# Reshaping a minibinder against a GST C-terminal domain-containing protein

The target was a GST C-terminal domain-containing protein from Alphaproteobacteria.

Target sequence: MNNGVYRAGFATTQQAYEDAFDQLFDALDTLEARLGRSRYLLGDRVTEADWRLFTTLVRFDAVYHGHFKTNLHRIEDYPNLSNYVRDLYQVAGVAETVSLWHIKQHYYVSQRTINPTQIVPKGGEPDFARAHDRDHVTLRAAG

Starting binder: SKKELKKRLESFLKEIESKMEELKNTEDFFEKFEAADILEDKFIRIVFGKNSGLISKELKKKVFKLVNTYSRGSYGYFPPLYELAKEILKKLQ

A model of the two together, with the target as the first chain:
């Protein structure tokens, strides 16, 4: 997942970009469907797999969508993925480990090949603290 | 087990050292990002996998801060990753 966003963002040909873009959104569509039937990637308990995916998802709308041109959808446009990232963000102790301001500085200021003006976009920051619906996913999947 | 976790951390530290030396003079920015991504992925598996209960909440929070906020990009990710892995290993005895 994370390799795919970087492959799109650092692509030097149109075809390399479009290939990476298509593979990325195919993977996101697959994850979206999976998370409609399972609260977490490996079942009803959080594992390291979720924390690996979280690092990509928490950066996606603020940075990858604009900076790497992975702009077909925001994560906020995916019902299951957007609620999934909010569920993980709201696990005790996690929210204070996420600084969208610092994340945006890292990418937009440091990656001059992609962003030579070093201008940091003002928007693109989802509200990870708003309510999610993940408590009931297992009940929905039981049918 | 603690013994298994120590071995994984020791191996991981050697891998970071090897990568820092290998990439020390590289001009390939993308190669550095790919290496950092692989190492971060391994670190998350070590810390939040099978033996996660042996690592304090305080250290896990430092790991979350690193991987959720400070890792990736251009900020010399390898030294902070290395130092945190060393700290965890030291706390295991």
């Amino acid at each position: 997942m994370n390799n795919g966003v970087y492959r799109a963002g650092f692509a030097t040909t149109q075809q390399a970009y479009e290939d990476a873009f298509d593979q990325l959104f195919d993977a996101l569509d697959t994850l979206e469907a999976r998370l409609g039937r399972s609260r977490y990637l490996l079942g009803d308990r959080v594992t390291e797999a979720d924390w690996r995916l979280f690092t990509t998802l928490v950066r996606f709308d603020a940075v990858y969508h604009g900076h790497f041109k992975t702009n077909l959808h925001r994560i906020e446009d995916y019902p299951n993925l957007s609620n999934y990232v909010r569920d993980l963000y709201q696990v005790a102790g996690v929210a204070e480990t996420v600084s969208l301001w610092h994340i945006k500085q890292h990418y937009y200021v440091s990656q001059r090949t992609i962003n030579p003006t070093q201008i940091v976009p003002k928007g693109g920051e989802p509200d990870f603290a708003r309510a999610h619906d993940r408590d009931h996913v297992t009940l929905r999947a039981a049918g | 087990s603690k013994k298994e976790l120590k071995k994984r951390l020791e191996s991981f530290l050697k891998e970071i050292e090897s990568k820092m030396e290998e990439l020390k003079n590289t001009e390939d920015f993308f190669e550095k990002f790919e290496a950092a991504d692989i190492l971060e992925d391994k670190f998350i598996r070590i810390v939040f996998g099978k033996n996660s209960g042996l690592i304090s909440k305080e250290l896990k929070k430092k790991v979350f801060k690193l991987v959720n906020t400070y890792s990736r990009g251009s900020y010399g990710y390898f030294p902070p990753l290395y130092e945190l892995a060393k700290e965890i290993l030291k706390k295991l005895q």

All structures and binding outcomes here are predictions, with no experimental measurements behind them.

## 1. F48H/K61H

Computed binding placed F48H/K61H below the starting design, which was retained. The binder's His48 still lay against target Glu48 and Trp51, as Phe48 had. Binder Lys61 had formed a salt bridge with target Glu96, whereas His61 offered a hydrogen bond. Losing the charge pair may have hurt, as may the more polar ring at position 48.

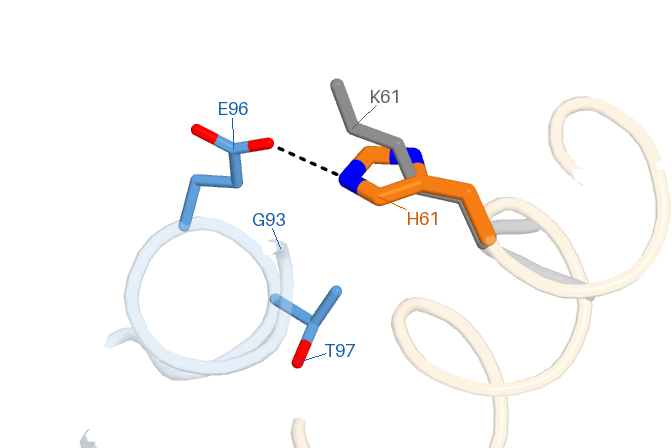
K61H beside target Glu96 and Thr97, with the old side chain gray, the new one orange and target residues blue. Throughout, dashed lines are the polar contacts of just the one model drawn; the description keeps to bonds found in a majority of the models.

## 2. D37A/Y75R

According to the structural model, D37A/Y75R greatly decreased binding. Binder Asp37 had hydrogen-bonded to target Asn2, which an alanine side chain cannot do, while binder Tyr75 had only grazed target Ser110. The variant could not be placed reliably, so its contacts offered no explanation.

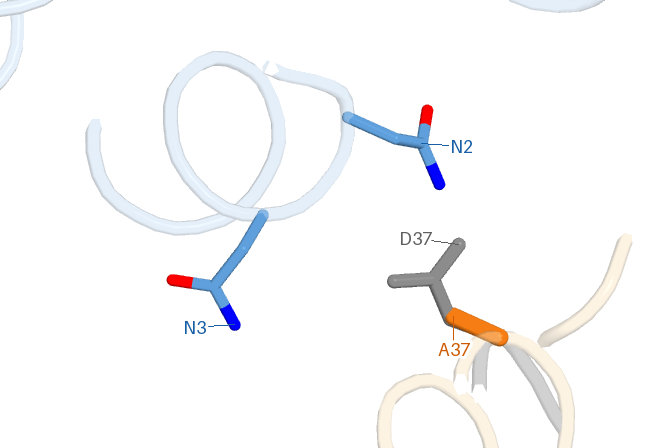
D37A near target Asn2 and Asn3, with the variant laid onto the earlier design's pose.

## 3. R45W/Y75H

The R45W/Y75H complex was predicted to be far less tight than the starting one. Binder Trp45 kept Arg45's contact with target Glu48 but left target Arg52, and binder His75 made no lasting contact. Removing a positive charge near that arginine might have helped, but binder Ile44 and Phe64 lost hydrophobic packing on target Trp51 and Val94, respectively, which perhaps mattered more.

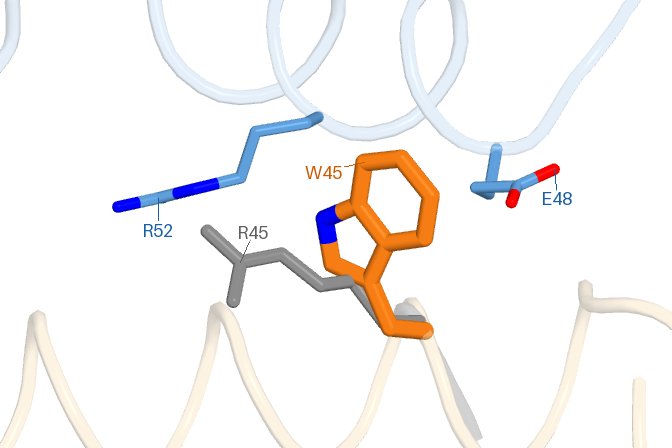
R45W beside target Glu48 and Arg52.

## 4. F29Y/I44K

The binder bearing F29Y/I44K fell far short of the starting design in predicted binding, and its placement was uncertain. Binder Phe29 had rested on target Phe10, and binder Ile44 on target Trp51 and Arg52. A lysine beside that arginine could be repelled, although the added hydroxyl at position 29 could also have contributed.

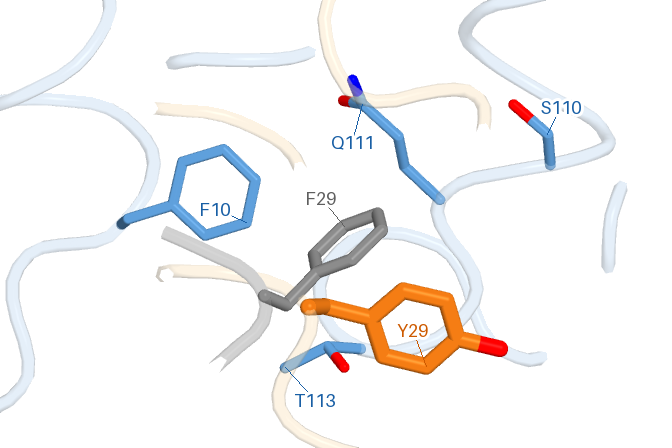
F29Y near target Phe10, Ser110 and Gln111.

## 5. Y70F/S74H

Given Y70F/S74H, the binder was expected to bind about as well as before, so the starting design stayed. Binder Tyr70 had leaned on target His102, whereas Phe70 merely brushed target Arg59. Binder His74 reached target His106, where Ser74 had lacked a steady partner. The loss and gain may have cancelled, or neither mattered much.

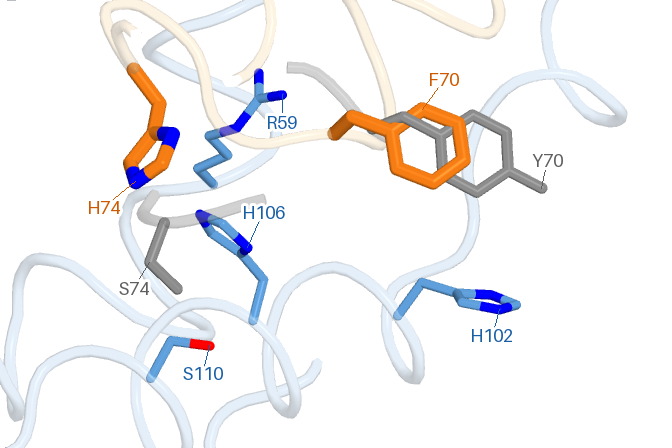
Y70F/S74H with target Arg59, His102 and His106.

## 6. S71Q/S74T

The prediction put S71Q/S74T far below the starting design. Binder Ser71 had scarcely met target Arg59, while Gln71 lay against target His106, Tyr107 and Gln111. Position 74 remained unengaged. Elsewhere, salt bridges to target Arg52 appeared, but binder Ile44 left target Trp51 and binder Tyr70 left target His102. The new contacts apparently did not repay the rearrangement.

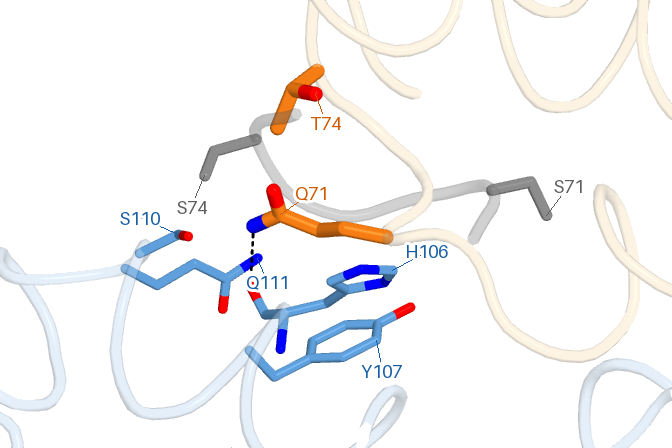
S71Q/S74T near target His106, Tyr107 and Gln111, with the old binder laid onto the new pose.

## 7. F29M/T69N

In the structural model, F29M/T69N increased binding, and this variant became the best design so far. Binder Met29 kept Phe29's contact with target Phe10 and also reached Gln111. Binder Asn69 preserved Thr69's hydrogen bonds to the backbone of target Thr97 and Ser99, but rested on Ile103 instead of His102.

In the adjoining binder loop, Tyr70 moved from target His102 to His106, and Ser71 engaged target Tyr107 and Gln111. A flexible methionine and an unbranched beta carbon at position 69 may have allowed a closer fit, but neither replacement was tested alone.

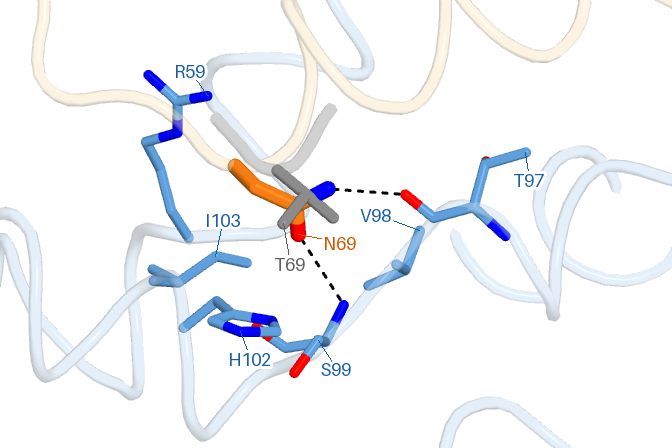
T69N among target Thr97, Ser99, His102 and Ile103.

## 8. D41E/R72L

With D41E/R72L added, the modelled complex was about as tight as that of variant 7, which remained the best design so far. Binder Glu41 touched target Arg52 without Asp41's salt bridge. Binder Leu72 kept a backbone hydrogen bond with target Tyr6 but lost Arg72's bonds to target Thr55 and Tyr64. Removing a positive charge near target Arg52 and Arg59 may have compensated.

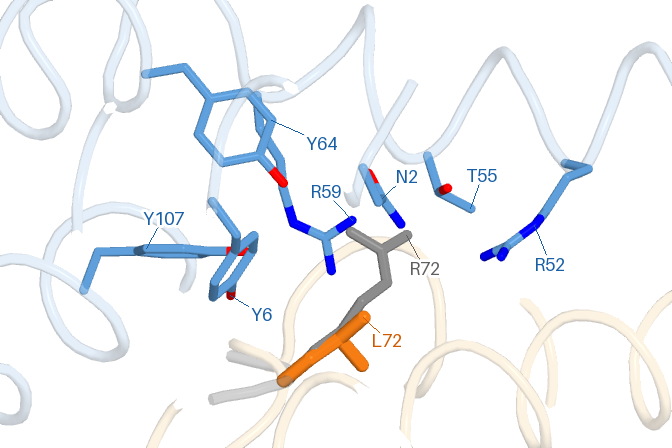
R72L among target Tyr6, Arg52, Thr55, Arg59 and Tyr64.

## 9. F30L/D37P

The binder carrying F30L/D37P was predicted to perform far worse than the best design so far. Its Leu30 lost Phe30's hold on target Tyr6 and Arg7. Its Pro37 gave up Asp37's hydrogen bond to target Asn2 and salt bridge with Arg52. Proline also lacks the backbone NH that a helix uses, so it may have distorted the binder's second helix.

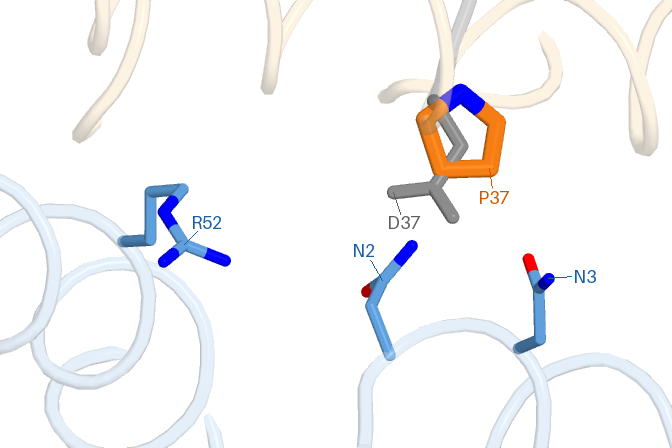
D37P near target Asn2, Asn3 and Arg52.

## 10. F30L/I44W

Given F30L/I44W, the binder was expected to bind much more weakly. This time its Leu30 touched target Tyr6 and Phe10. Binder Trp44 lay on target Trp51, whereas Ile44 had contacted target Glu48 and Arg52. Binder Phe48 and Phe64 lost target Trp51 and Val94, respectively, suggesting that the bulky indole displaced its neighbours, though Leu30 may have shared the blame.

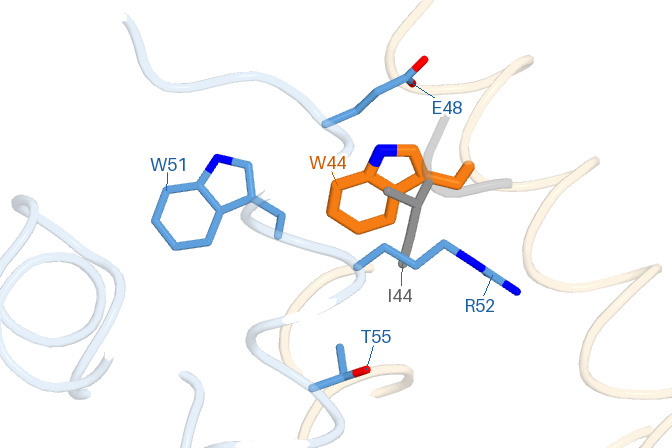
I44W beside target Glu48, Trp51 and Arg52.

## 11. F64M/N68W

Computed binding ranked F64M/N68W far below the best design so far. In the binder's third helix, Met64 kept target Val94 and Thr97 but lost Phe64's contact with target Trp51. Binder Trp68 spread across more of the target than Asn68 had, yet lacked its hydrogen bond to target Thr97. Broader coverage seemingly could not replace the aromatic pairing and polar fit.

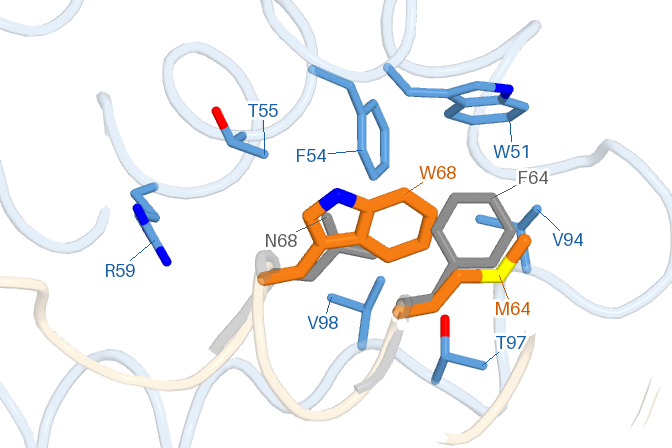
F64M/N68W among target Trp51, Phe54, Val94 and Thr97.

## 12. D41E/R45K

According to the model, D41E/R45K strengthened binding, and both replacements joined F29M/T69N in the best design so far. Binder Glu41 stayed against target Arg52 without Asp41's salt bridge, and binder Lys45 touched target Glu48 as Arg45 had. These contacts did not explain the gain. D41E had also appeared in the level result of variant 8, but with a different partner, so neither replacement could be credited alone.

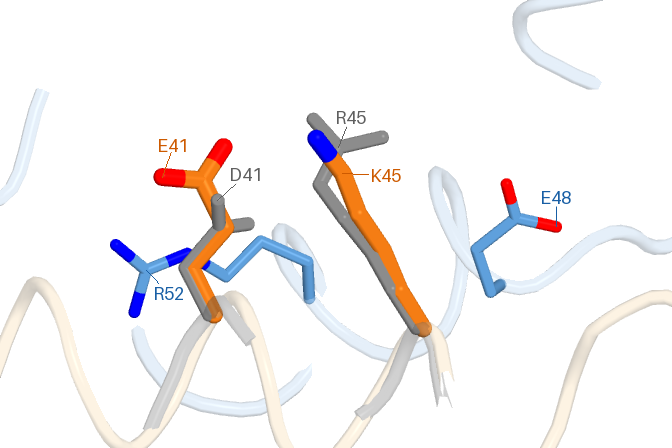
D41E/R45K beside target Glu48 and Arg52.

## 13. I44Y/N68Y

The I44Y/N68Y complex was predicted to be much weaker than that of variant 12, and no dependable arrangement emerged. Binder Ile44 had fitted against target Glu48 and Arg52, and binder Asn68 against target Phe54 and Val98, with a hydrogen bond to Thr97. Tyrosine was plausibly too large at one or both sites, echoing the tryptophan variants.

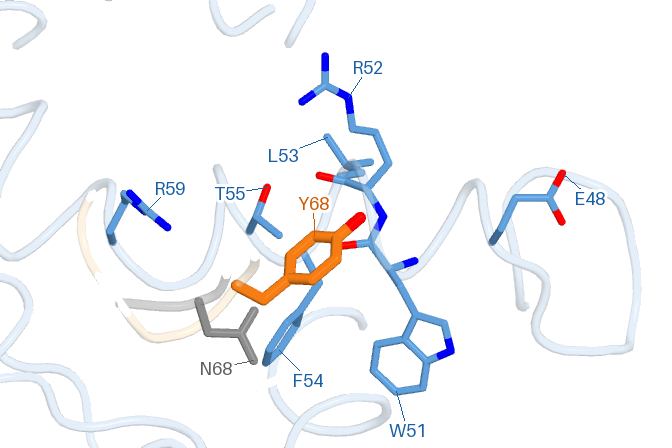
N68Y near target Trp51, Phe54 and Thr55, with the variant laid onto the earlier design's pose.

## 14. F33L/D37V

The binder bearing F33L/D37V trailed the best design so far by a wide predicted margin. Its Phe33 had covered target Asn2, Asn3 and Tyr6, but Leu33 reached only the tyrosine. Binder Val37 still touched target Asn2, without Asp37's hydrogen bond or its salt bridge to target Arg52. Binder Glu40 also lost its bridge to that arginine, so weaker charge pairing probably contributed.

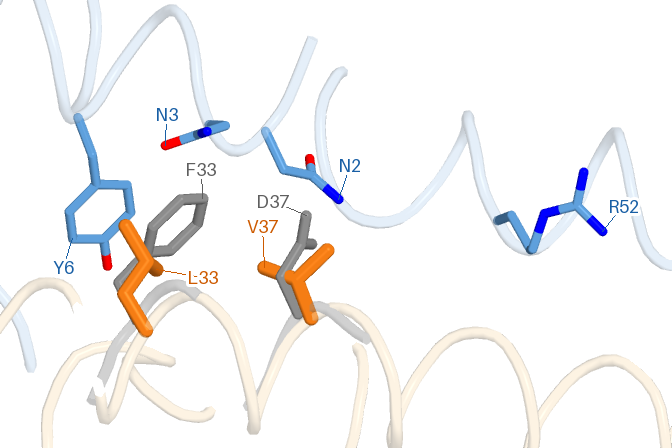
F33L/D37V with target Asn2, Asn3, Tyr6 and Arg52.

## 15. E41D/F64Y

With E41D/F64Y, the binder was expected to bind far worse. Its Asp41 restored the salt bridge with target Arg52. Its Tyr64 kept Phe64's packing on target Trp51, Val94 and Thr97 and added a hydrogen bond to the tryptophan. The contacts alone did not account for the drop. Since earlier designs had tolerated Asp41, the cost of burying a hydroxyl was a reasonable suspect.

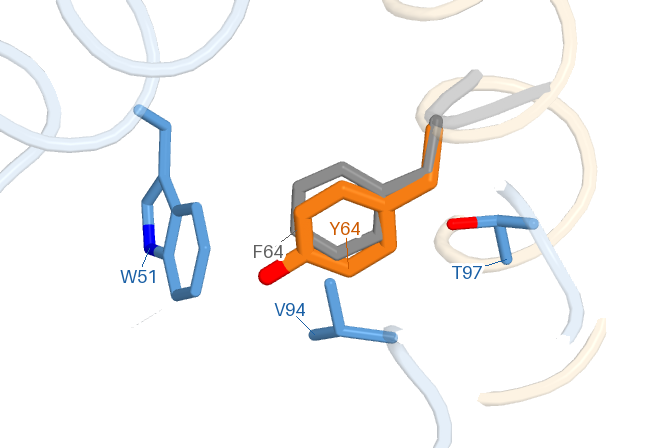
F64Y beside target Trp51, Val94 and Thr97.

## 16. K61P/V67L

The calculation placed K61P/V67L far beneath the best design so far. Binder Pro61 lost Lys61's salt bridge with target Glu96 and may have strained the third helix. Binder Leu67 kept a backbone hydrogen bond with target Arg59 but lost Val67's packing on target Thr55. Either change could have loosened this helix's grip.

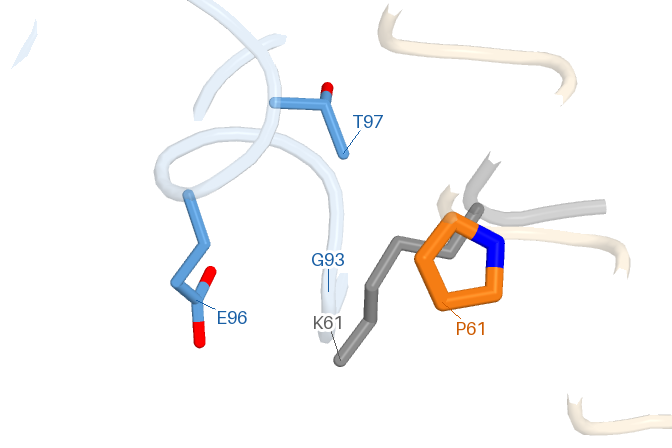
K61P near target Gly93, Glu96 and Thr97.

## 17. F33K/F64G

In the structural model, F33K/F64G sharply reduced binding. Binder Lys33 stayed on target Tyr6 and exchanged Phe33's packing on target Asn2 and Asn3 for hydrogen bonds. Binder Gly64 gave up Phe64's contacts with target Trp51 and Val94 and only skimmed Thr97. Glycine probably left a gap and weakened the helix, although its effect was not separated from the lysine's.

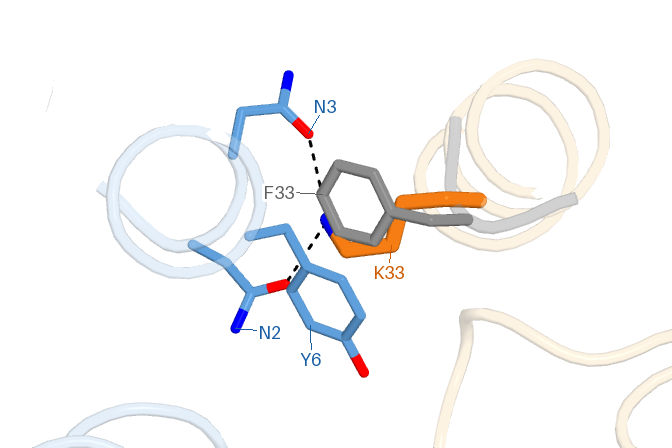
F33K beside target Asn2, Asn3 and Tyr6.

## 18. V47A/K60Q

The V47A/K60Q complex was predicted to be about as tight as that of the best design so far, and the replacements were not kept. Binder positions 47 and 60, in the second and third helices, had no steady target contact before or after, which probably explained the tolerance.

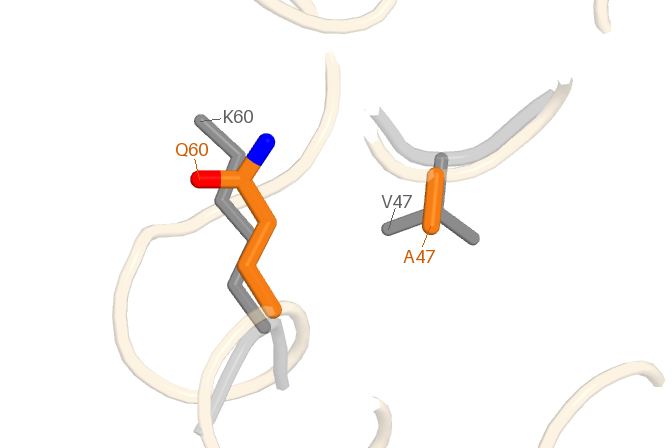
V47A/K60Q, with no target residue close enough to be drawn.

## The final design and what the target wants

The best design overall was variant 12, carrying F29M/D41E/R45K/T69N, and it was predicted to bind better than the starting design.

Final binder: SKKELKKRLESFLKEIESKMEELKNTEDMFEKFEAADILEEKFIKIVFGKNSGLISKELKKKVFKLVNNYSRGSYGYFPPLYELAKEILKKLQ

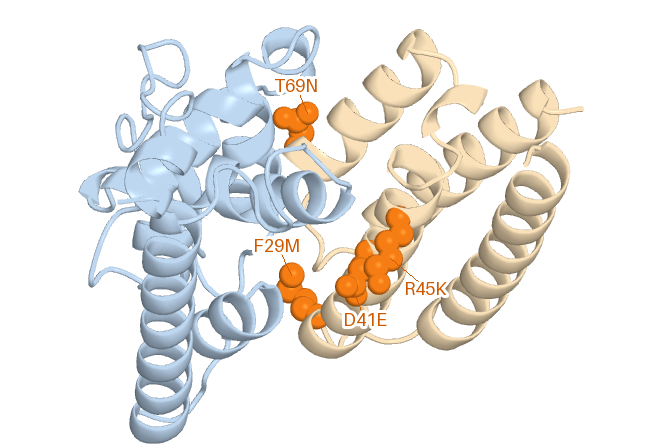
The whole final complex, with the target pale blue, the binder pale orange and side chains that differ from the start as orange spheres.

The predictions favored a binder with two helices and a loop closely fitted to the target. Because replacements came in pairs, preferences at individual positions remain inferences.

On the binder's second helix, the favored pattern was phenylalanine at 30 and 33 against target Tyr6 and its neighbours, with Asp37 and Glu40 answering target Arg52. Binder Ile44 supplied a compact hydrophobic side chain, and binder Phe48 a ring against target Trp51. On the third helix, the predictions favored a positive Lys61 for target Glu96, a nonpolar aromatic Phe64 for target Trp51 and Val94, a small Val67 for target Thr55, and a polar Asn68 for target Thr97.

The predicted gains came from modest changes to the binder: flexible Met29 together with hydrogen-bonding Asn69, and acidic Glu41 together with basic Lys45. Binder positions 47, 60, 70 and 72 appeared more forgiving.

The predictions argued against prolines in the contacting helices, large aromatics at binder positions 44 and 68, and giving up binder Asp37 or Phe64. They favored preserving the packing around target Trp51 over adding contacts at its expense.